The target is a bacterial protein containing a DUF4304 domain, and the sequence used here may represent only one domain of it. Its binding site consists mainly of the edge and face of a β-sheet, bordered by a helix.

Target sequence: MPKYAETTSVPVVKTKADIEEIIQKYGADQFVSGYQGNRAAIGFTLNDRQVRFIIELPDKSENRFLYTPGKNMRRTDEAALKEWEQACRQKWRALYLVIKAKLEAVESGISCFEDEFLANIVLPDGSLVGNFMRPQIEQVYSSGNMPALLPMM

The starting design was a minibinder of 90 residues: EDEDFRLLGLRRVEAFRRGNRTVIILTFENPVFSQSFNNDDFSIDDEDDLERIIRFFLNFMRAIGGYSDRQIRLLRRILERQFRRIRRRR

Structure prediction before any mutation:
Amino acid sequence: MPKYAETTSVPVVKTKADIEEIIQKYGADQFVSGYQGNRAAIGFTLNDRQVRFIIELPDKSENRFLYTPGKNMRRTDEAALKEWEQACRQKWRALYLVIKAKLEAVESGISCFEDEFLANIVLPDGSLVGNFMRPQIEQVYSSGNMPALLPMM
Amino acid sequence: EDEDFRLLGLRRVEAFRRGNRTVIILTFENPVFSQSFNNDDFSIDDEDDLERIIRFFLNFMRAIGGYSDRQIRLLRRILERQFRRIRRRR
Repeated sequence: MPKYAETTSVPVVKTKADIEEIIQKYGADQFVSGYQGNRAAIGFTLNDRQVRFIIELPDKSENRFLYTPGKNMRRTDEAALKEWEQACRQKWRALYLVIKAKLEAVESGISCFEDEFLANIVLPDGSLVGNFMRPQIEQVYSSGNMPALLPMM
Repeated sequence: EDEDFRLLGLRRVEAFRRGNRTVIILTFENPVFSQSFNNDDFSIDDEDDLERIIRFFLNFMRAIGGYSDRQIRLLRRILERQFRRIRRRR
């Protein structure tokens, strides 16, 4: 029985190369990639902005890797690792598709670069706009007040 | 130097040109970090370009790898040495 949709065979190294190729096609001049613990990331410079995407790789201890679906039988360590590796490949492929779609939206005029990549723009202190904004959004919904979005002083 | 590599857990540094791009790869005990940039947009002979290249990579490594200020200074020294090697191969 073939494994459907959840199984991409594209290796992570190929997906990283595909990302580098497509951002270069749209004018990016630098590309960085790295991996630490459960986190993987890529970064690039485009339109005088630094952009970074961080993905959280799944934990090897999750039940979906350790046990079969349906009958919930314990997998061997080798089989569990292969399931985890497949999940990692799938997550990297999803990142590629997101970046490609965002770039195509900008090229077609559906959105501007700054709006499309807003959450992933790197601020001068090295943090992402999204990391700065998420607590402010949470505060707005919990308090009903609109805080200053940027420091005034 | 070999002591800097040991202090960082750094196993290998590779720097090379591939077509119109320059590629740097840092292989640590566990993680790998890489950078590439377009030679049409950056020249390693230009001090401002070199600073932008190194700063971008180090900021990325700090954010993702959690390196200390001391480790970042060691990494900067290693990157500068690798770029000097690339210059001399010309």

All structures and outcomes described here were computed from predicted interfaces rather than measured.

Initially, the binder's third strand paired with the target's sheet, with backbone hydrogen bonds joining binder Ser34, Ser36 and Asn38 to target Ser33, Phe31 and Asp29, respectively. The binder's second helix laid Phe56, Phe57, Phe60 and Ile64 across the sheet's face.

## Variant 1: S36F+F37L

With S36F+F37L, the binder was predicted to fall far short of the starting design. Binder Ser36 had hydrogen-bonded to target Glu20 as well as pairing with Phe31, while binder Phe37 had rested against target Gln30. The variant had no reliable bound arrangement. Losing the serine hydroxyl may have contributed, but the two mutations were not separated.

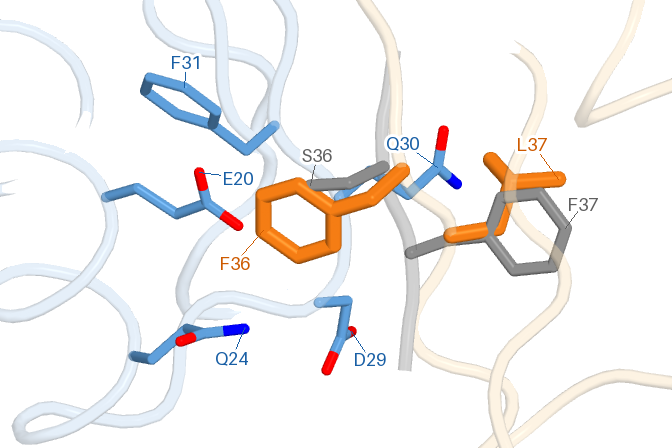
S36F+F37L is shown with old side chains in gray, new ones in orange, and target residues, including Glu20, Gln30 and Phe31, in blue. Dashes in these pictures mark polar contacts in a single prediction; a bond that most other predictions lack is treated as absent in the text.

## Variant 2: I53V

Given I53V, the binder was expected to bind far worse. Ile53, in its second helix, had only grazed target Gln30, and valine made no consistent contact. Binder Asp41 and Phe42 lost their packing around target Asp29 and Gln30, although new contacts appeared elsewhere, including a salt bridge from binder Arg21 to Asp29. Removing one methyl group may have altered how the helix supported the binder's loop.

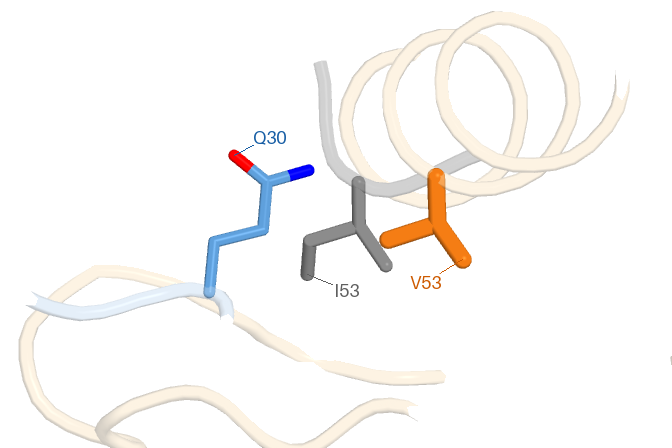
I53V is shown beside target Gln30.

## Variant 3: F33N+Q35R

For F33N+Q35R, the prediction was a large setback. In the binder's pairing strand, Phe33 had covered target Gly34, and Gln35 had hydrogen-bonded to target Gln30 while touching Val32. The variant could not be placed with confidence, and either the lost ring or the longer, charged arginine could have been responsible.

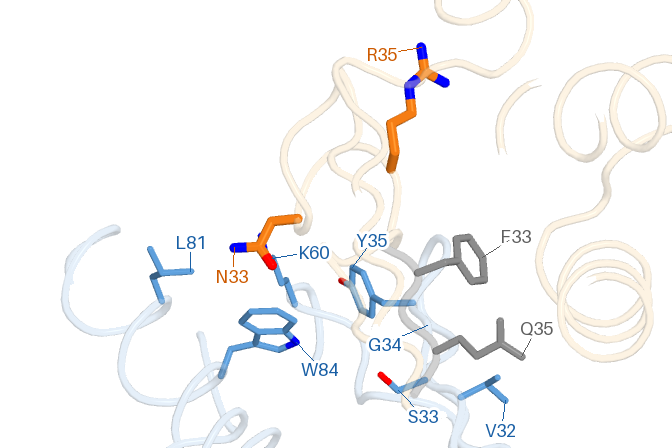
F33N+Q35R is overlaid on the earlier pose, near target Val32, Ser33, Gly34 and Tyr35.

## Variant 4: F56Q+F60Y

F56Q+F60Y severely undermined the modelled interaction. Binder Phe56 had lain against target Gln30, Val32, Phe44, Thr45 and Gln50, while binder Phe60 had covered target Val32 through Gly34, Ala41, Ile42 and Arg52. No dependable complex emerged. Both mutations added polar groups to the helix face, where burial without hydrogen-bond partners would probably be costly.

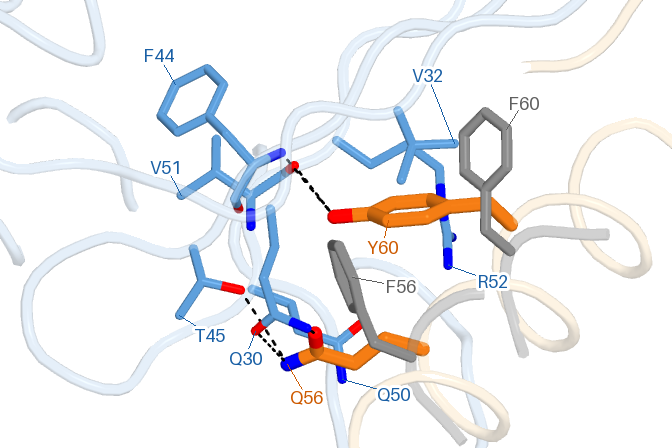
F56Q+F60Y is shown with target Gln30, Val32, Phe44, Gln50 and Arg52.

## Variant 5: N38L

The N38L variant greatly underperformed the starting design in the prediction. At the end of the binder's third strand, the backbone hydrogen bond from Asn38 to target Asp29 gave way to leucine packing against target Glu20. Binder Ser34 also lost its hydrogen bonds to target Ser33. Since leucine retains the same backbone groups, these losses suggested that the strand had shifted.

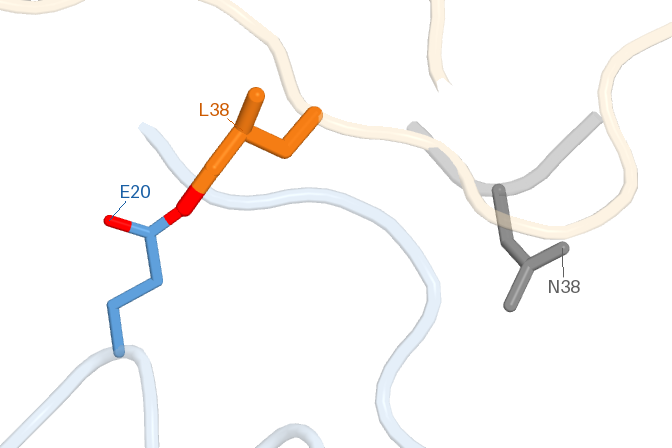
N38L is shown near target Glu20, with the old binder overlaid on the new pose.

## Variant 6: V32F

A binder carrying V32F was expected to bind less well. Binder Val32, in the third strand, had made glancing contact with target Ser33, Gly34 and Tyr35. Phenylalanine packed against Tyr35 and formed a backbone hydrogen bond with it. These apparent gains did not explain the decline.

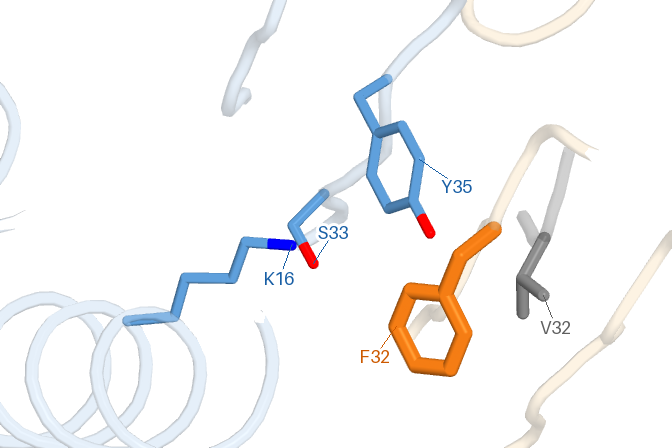
V32F is shown with target Lys16, Ser33 and Tyr35.

## Variant 7: G65P

The computed result of G65P was a major setback. Gly65, in the binder's second helix, had only brushed target Gln36, yet the variant had no convincing placement. Proline lacks the amide hydrogen used in helical bonding and restricts backbone angles, so it may have distorted the helix.

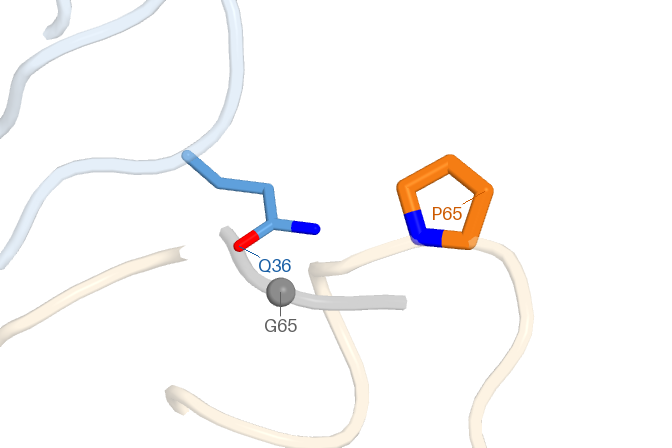
G65P is overlaid on the earlier pose beside target Gln36.

## Variant 8: F33L

With F33L, the predicted interaction was greatly weakened. The ring of binder Phe33 had lain over target Gly34, whereas the leucine variant's position was uncertain. Glycine leaves the backbone exposed, and a flat ring probably fitted that surface better than a branched side chain.

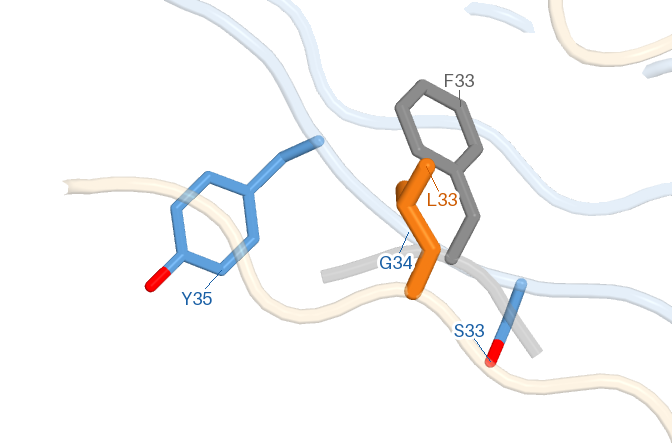
F33L is shown against target Ser33, Gly34 and Tyr35.

## Variant 9: S36L

S36L left the binder far behind the starting design in the prediction. Leucine could not reproduce the side-chain hydrogen bond from binder Ser36 to target Glu20, and no trustworthy complex was obtained. Together with S36F+F37L, this suggested that a bulky nonpolar group was poorly suited to a position beside that carboxylate.

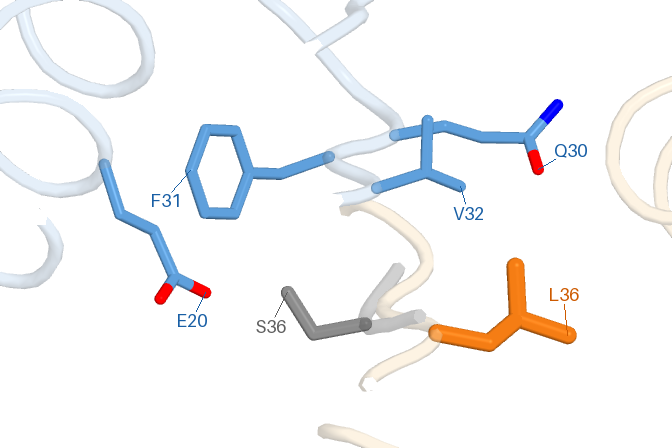
S36L is overlaid on the earlier pose, near target Glu20, Gln30, Phe31 and Val32.

## Variant 10: F60V

Given F60V, the binder was predicted to bind much more weakly. Binder Phe60 had spanned target strands around Val32 and Ala41, but the valine variant's contacts could not be assigned reliably. Valine is also hydrophobic, so the ring's reach and shape probably mattered.

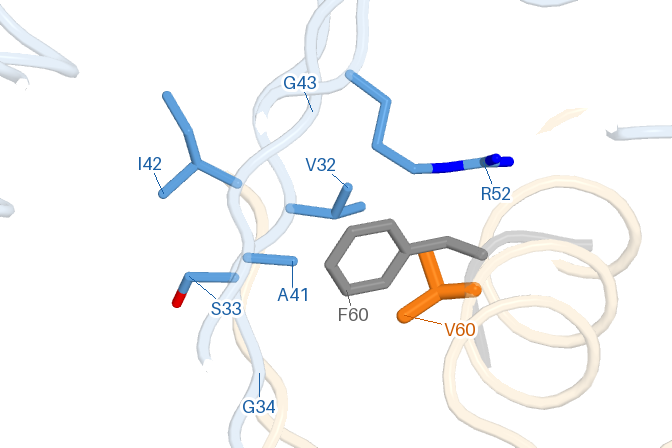
F60V is overlaid on the earlier pose, with target Val32, Gly34, Ala41 and Arg52.

## Variant 11: F33S+Q35N

F33S+Q35N amounted to a large predicted loss, with no well-defined complex. Serine removed the binder's ring from target Gly34, and asparagine shortened the amide side chain that had reached target Gln30. The result fitted a preference for binder Phe33 without isolating either mutation.

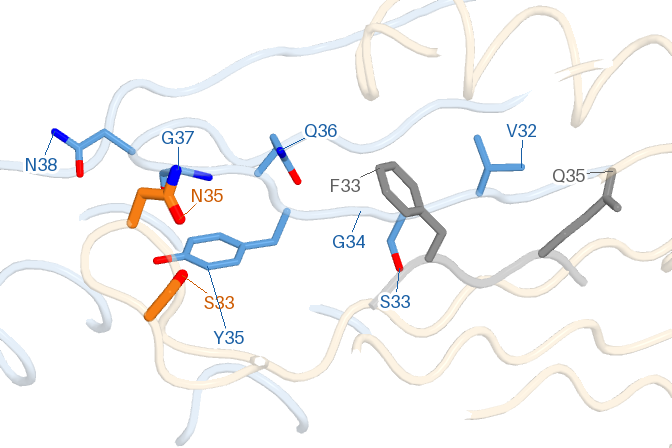
F33S+Q35N is overlaid on the earlier pose along target Val32 through Asn38.

## Variant 12: F33H+F37N

F33H+F37N sharply undermined the computed interaction. The binder phenylalanines that had contacted target Gly34 and Gln30 both became more polar, and the binding geometry was left unresolved. Histidine preserved a flat ring, but the accompanying mutation obscured whether it could have served alone.

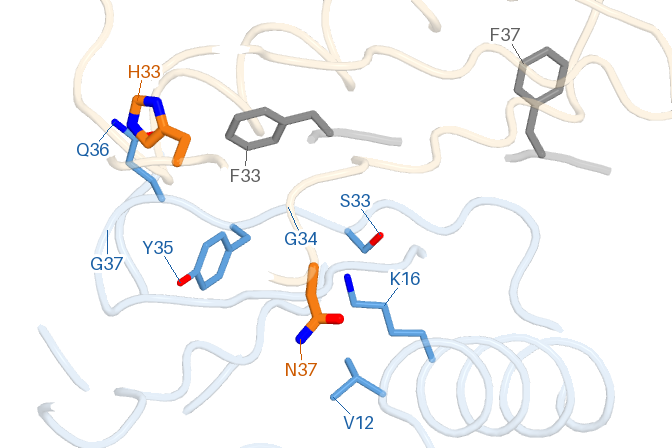
F33H+F37N is overlaid on the earlier pose, near target Lys16 and Ser33 through Gly37.

## Variant 13: S34T+I53S

The S34T+I53S variant was predicted to perform far below the starting design, still the best design so far. Binder Ser34 had hydrogen-bonded to target Ser33, and binder Ile53 had lightly touched target Gln30. No reliable arrangement remained. Threonine's extra methyl group may have crowded the strand, but shortening Ile53 had already been damaging by itself.

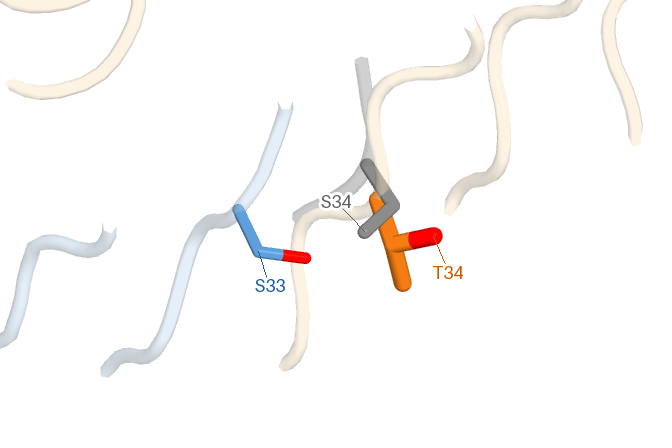
S34T is shown beside target Ser33.

## Variant 14: R21K

Given R21K, the binder was expected to bind better. Arg21, in its second strand, had formed a salt bridge with Glu20 and a hydrogen bond with Gln24 on the target's helix. Lysine kept both, while its packing moved from Gln24 to Glu20. Its smaller charged group may have fitted more comfortably there. R21K was carried forward.

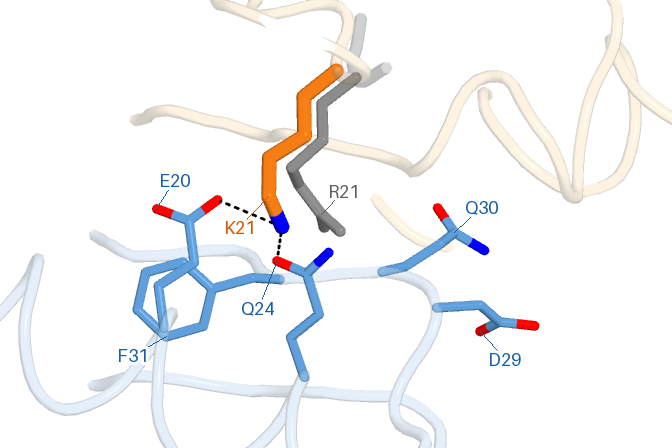
R21K is shown with target Glu20, Gln24 and Asp29 through Phe31.

## Variant 15: D41R+F42L

Adding D41R+F42L brought a predicted improvement over the R21K design. In the binder's loop, Asp41 had held a negative charge close to target Asp29. Arginine contacted Asp29 and also reached target Gly27. Binder Leu42 retained the packing against target Asp29 and Gln30, and binder Phe56 gained contact with target Gly43. Relief of charge repulsion was a plausible explanation, although neither mutation was tested alone. Both were carried forward.

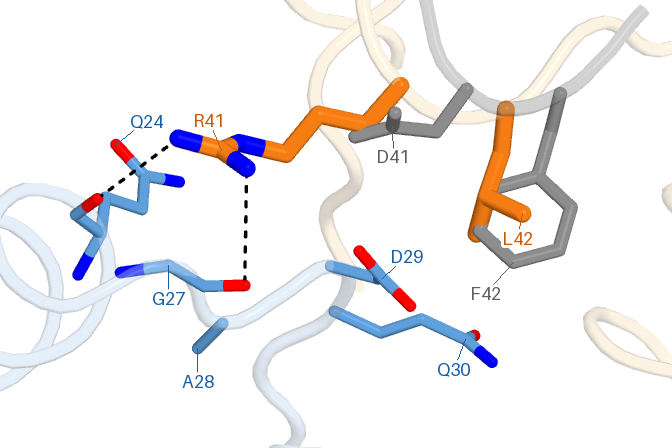
D41R+F42L is shown near target Gln24 and Gly27 through Gln30.

## Variant 16: R41F+A63S

R41F+A63S weakened the modelled interaction relative to the best design so far. Binder Phe41 still touched target Asp29 but lacked arginine's charge and its contact with target Gly27. In the binder's helix, Ala63 had skimmed target Arg39, Arg52 and Gly126. Serine hydrogen-bonded to Arg52, which also regained contact with binder Phe60. The losses in the loop may have outweighed these gains, and neither mutation was kept.

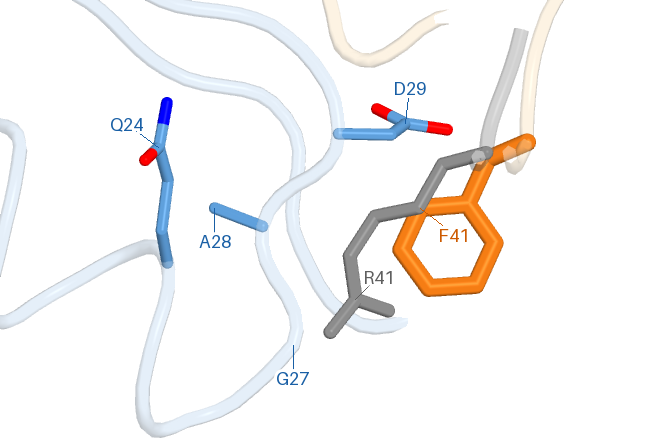
R41F is shown with target Gln24, Gly27, Ala28 and Asp29.

## The final design and the target's preferences

The best design overall carried R21K+D41R+F42L. It was predicted to be far better than the starting design, and its interface was modelled with confidence.

Final sequence: EDEDFRLLGLRRVEAFRRGNKTVIILTFENPVFSQSFNNDRLSIDDEDDLERIIRFFLNFMRAIGGYSDRQIRLLRRILERQFRRIRRRR

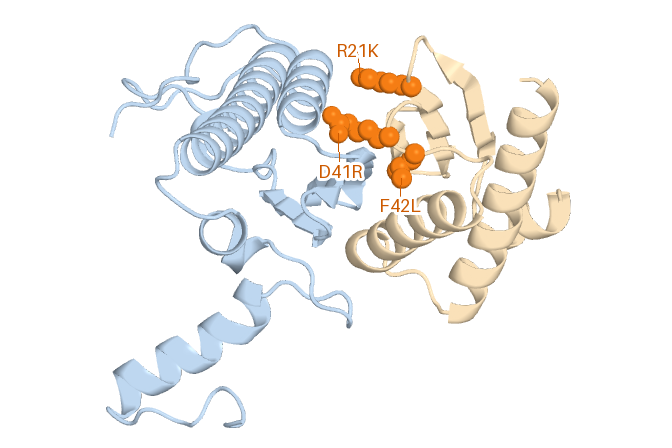
The final complex is shown with the target in pale blue, the binder in pale orange and the side chains changed by R21K+D41R+F42L as orange spheres.

The predictions favored a binder that extended the target's sheet and covered its face. Binder Ser34, Ser36 and Asn38 carried the strand pairing, with the small, polar Ser36 also engaging target Glu20, and the flat ring of binder Phe33 covering target Gly34. From the binder's helix, Phe56, Phe57, Phe60 and Ile64 supplied large hydrophobic side chains around target Val32 and Ala41. At the rim, the favored choices were binder Lys21 beside target Glu20, and binder Arg41 together with Leu42 beside target Asp29.

The predictions argued against replacing the binder's rings at positions 33 and 60, putting bulky nonpolar groups at 36 or 38, enlarging its Val32 to phenylalanine, shortening Ile53 or introducing proline at 65. They favored preserving the central strand and helix while presenting positive side chains to the target's acidic rim.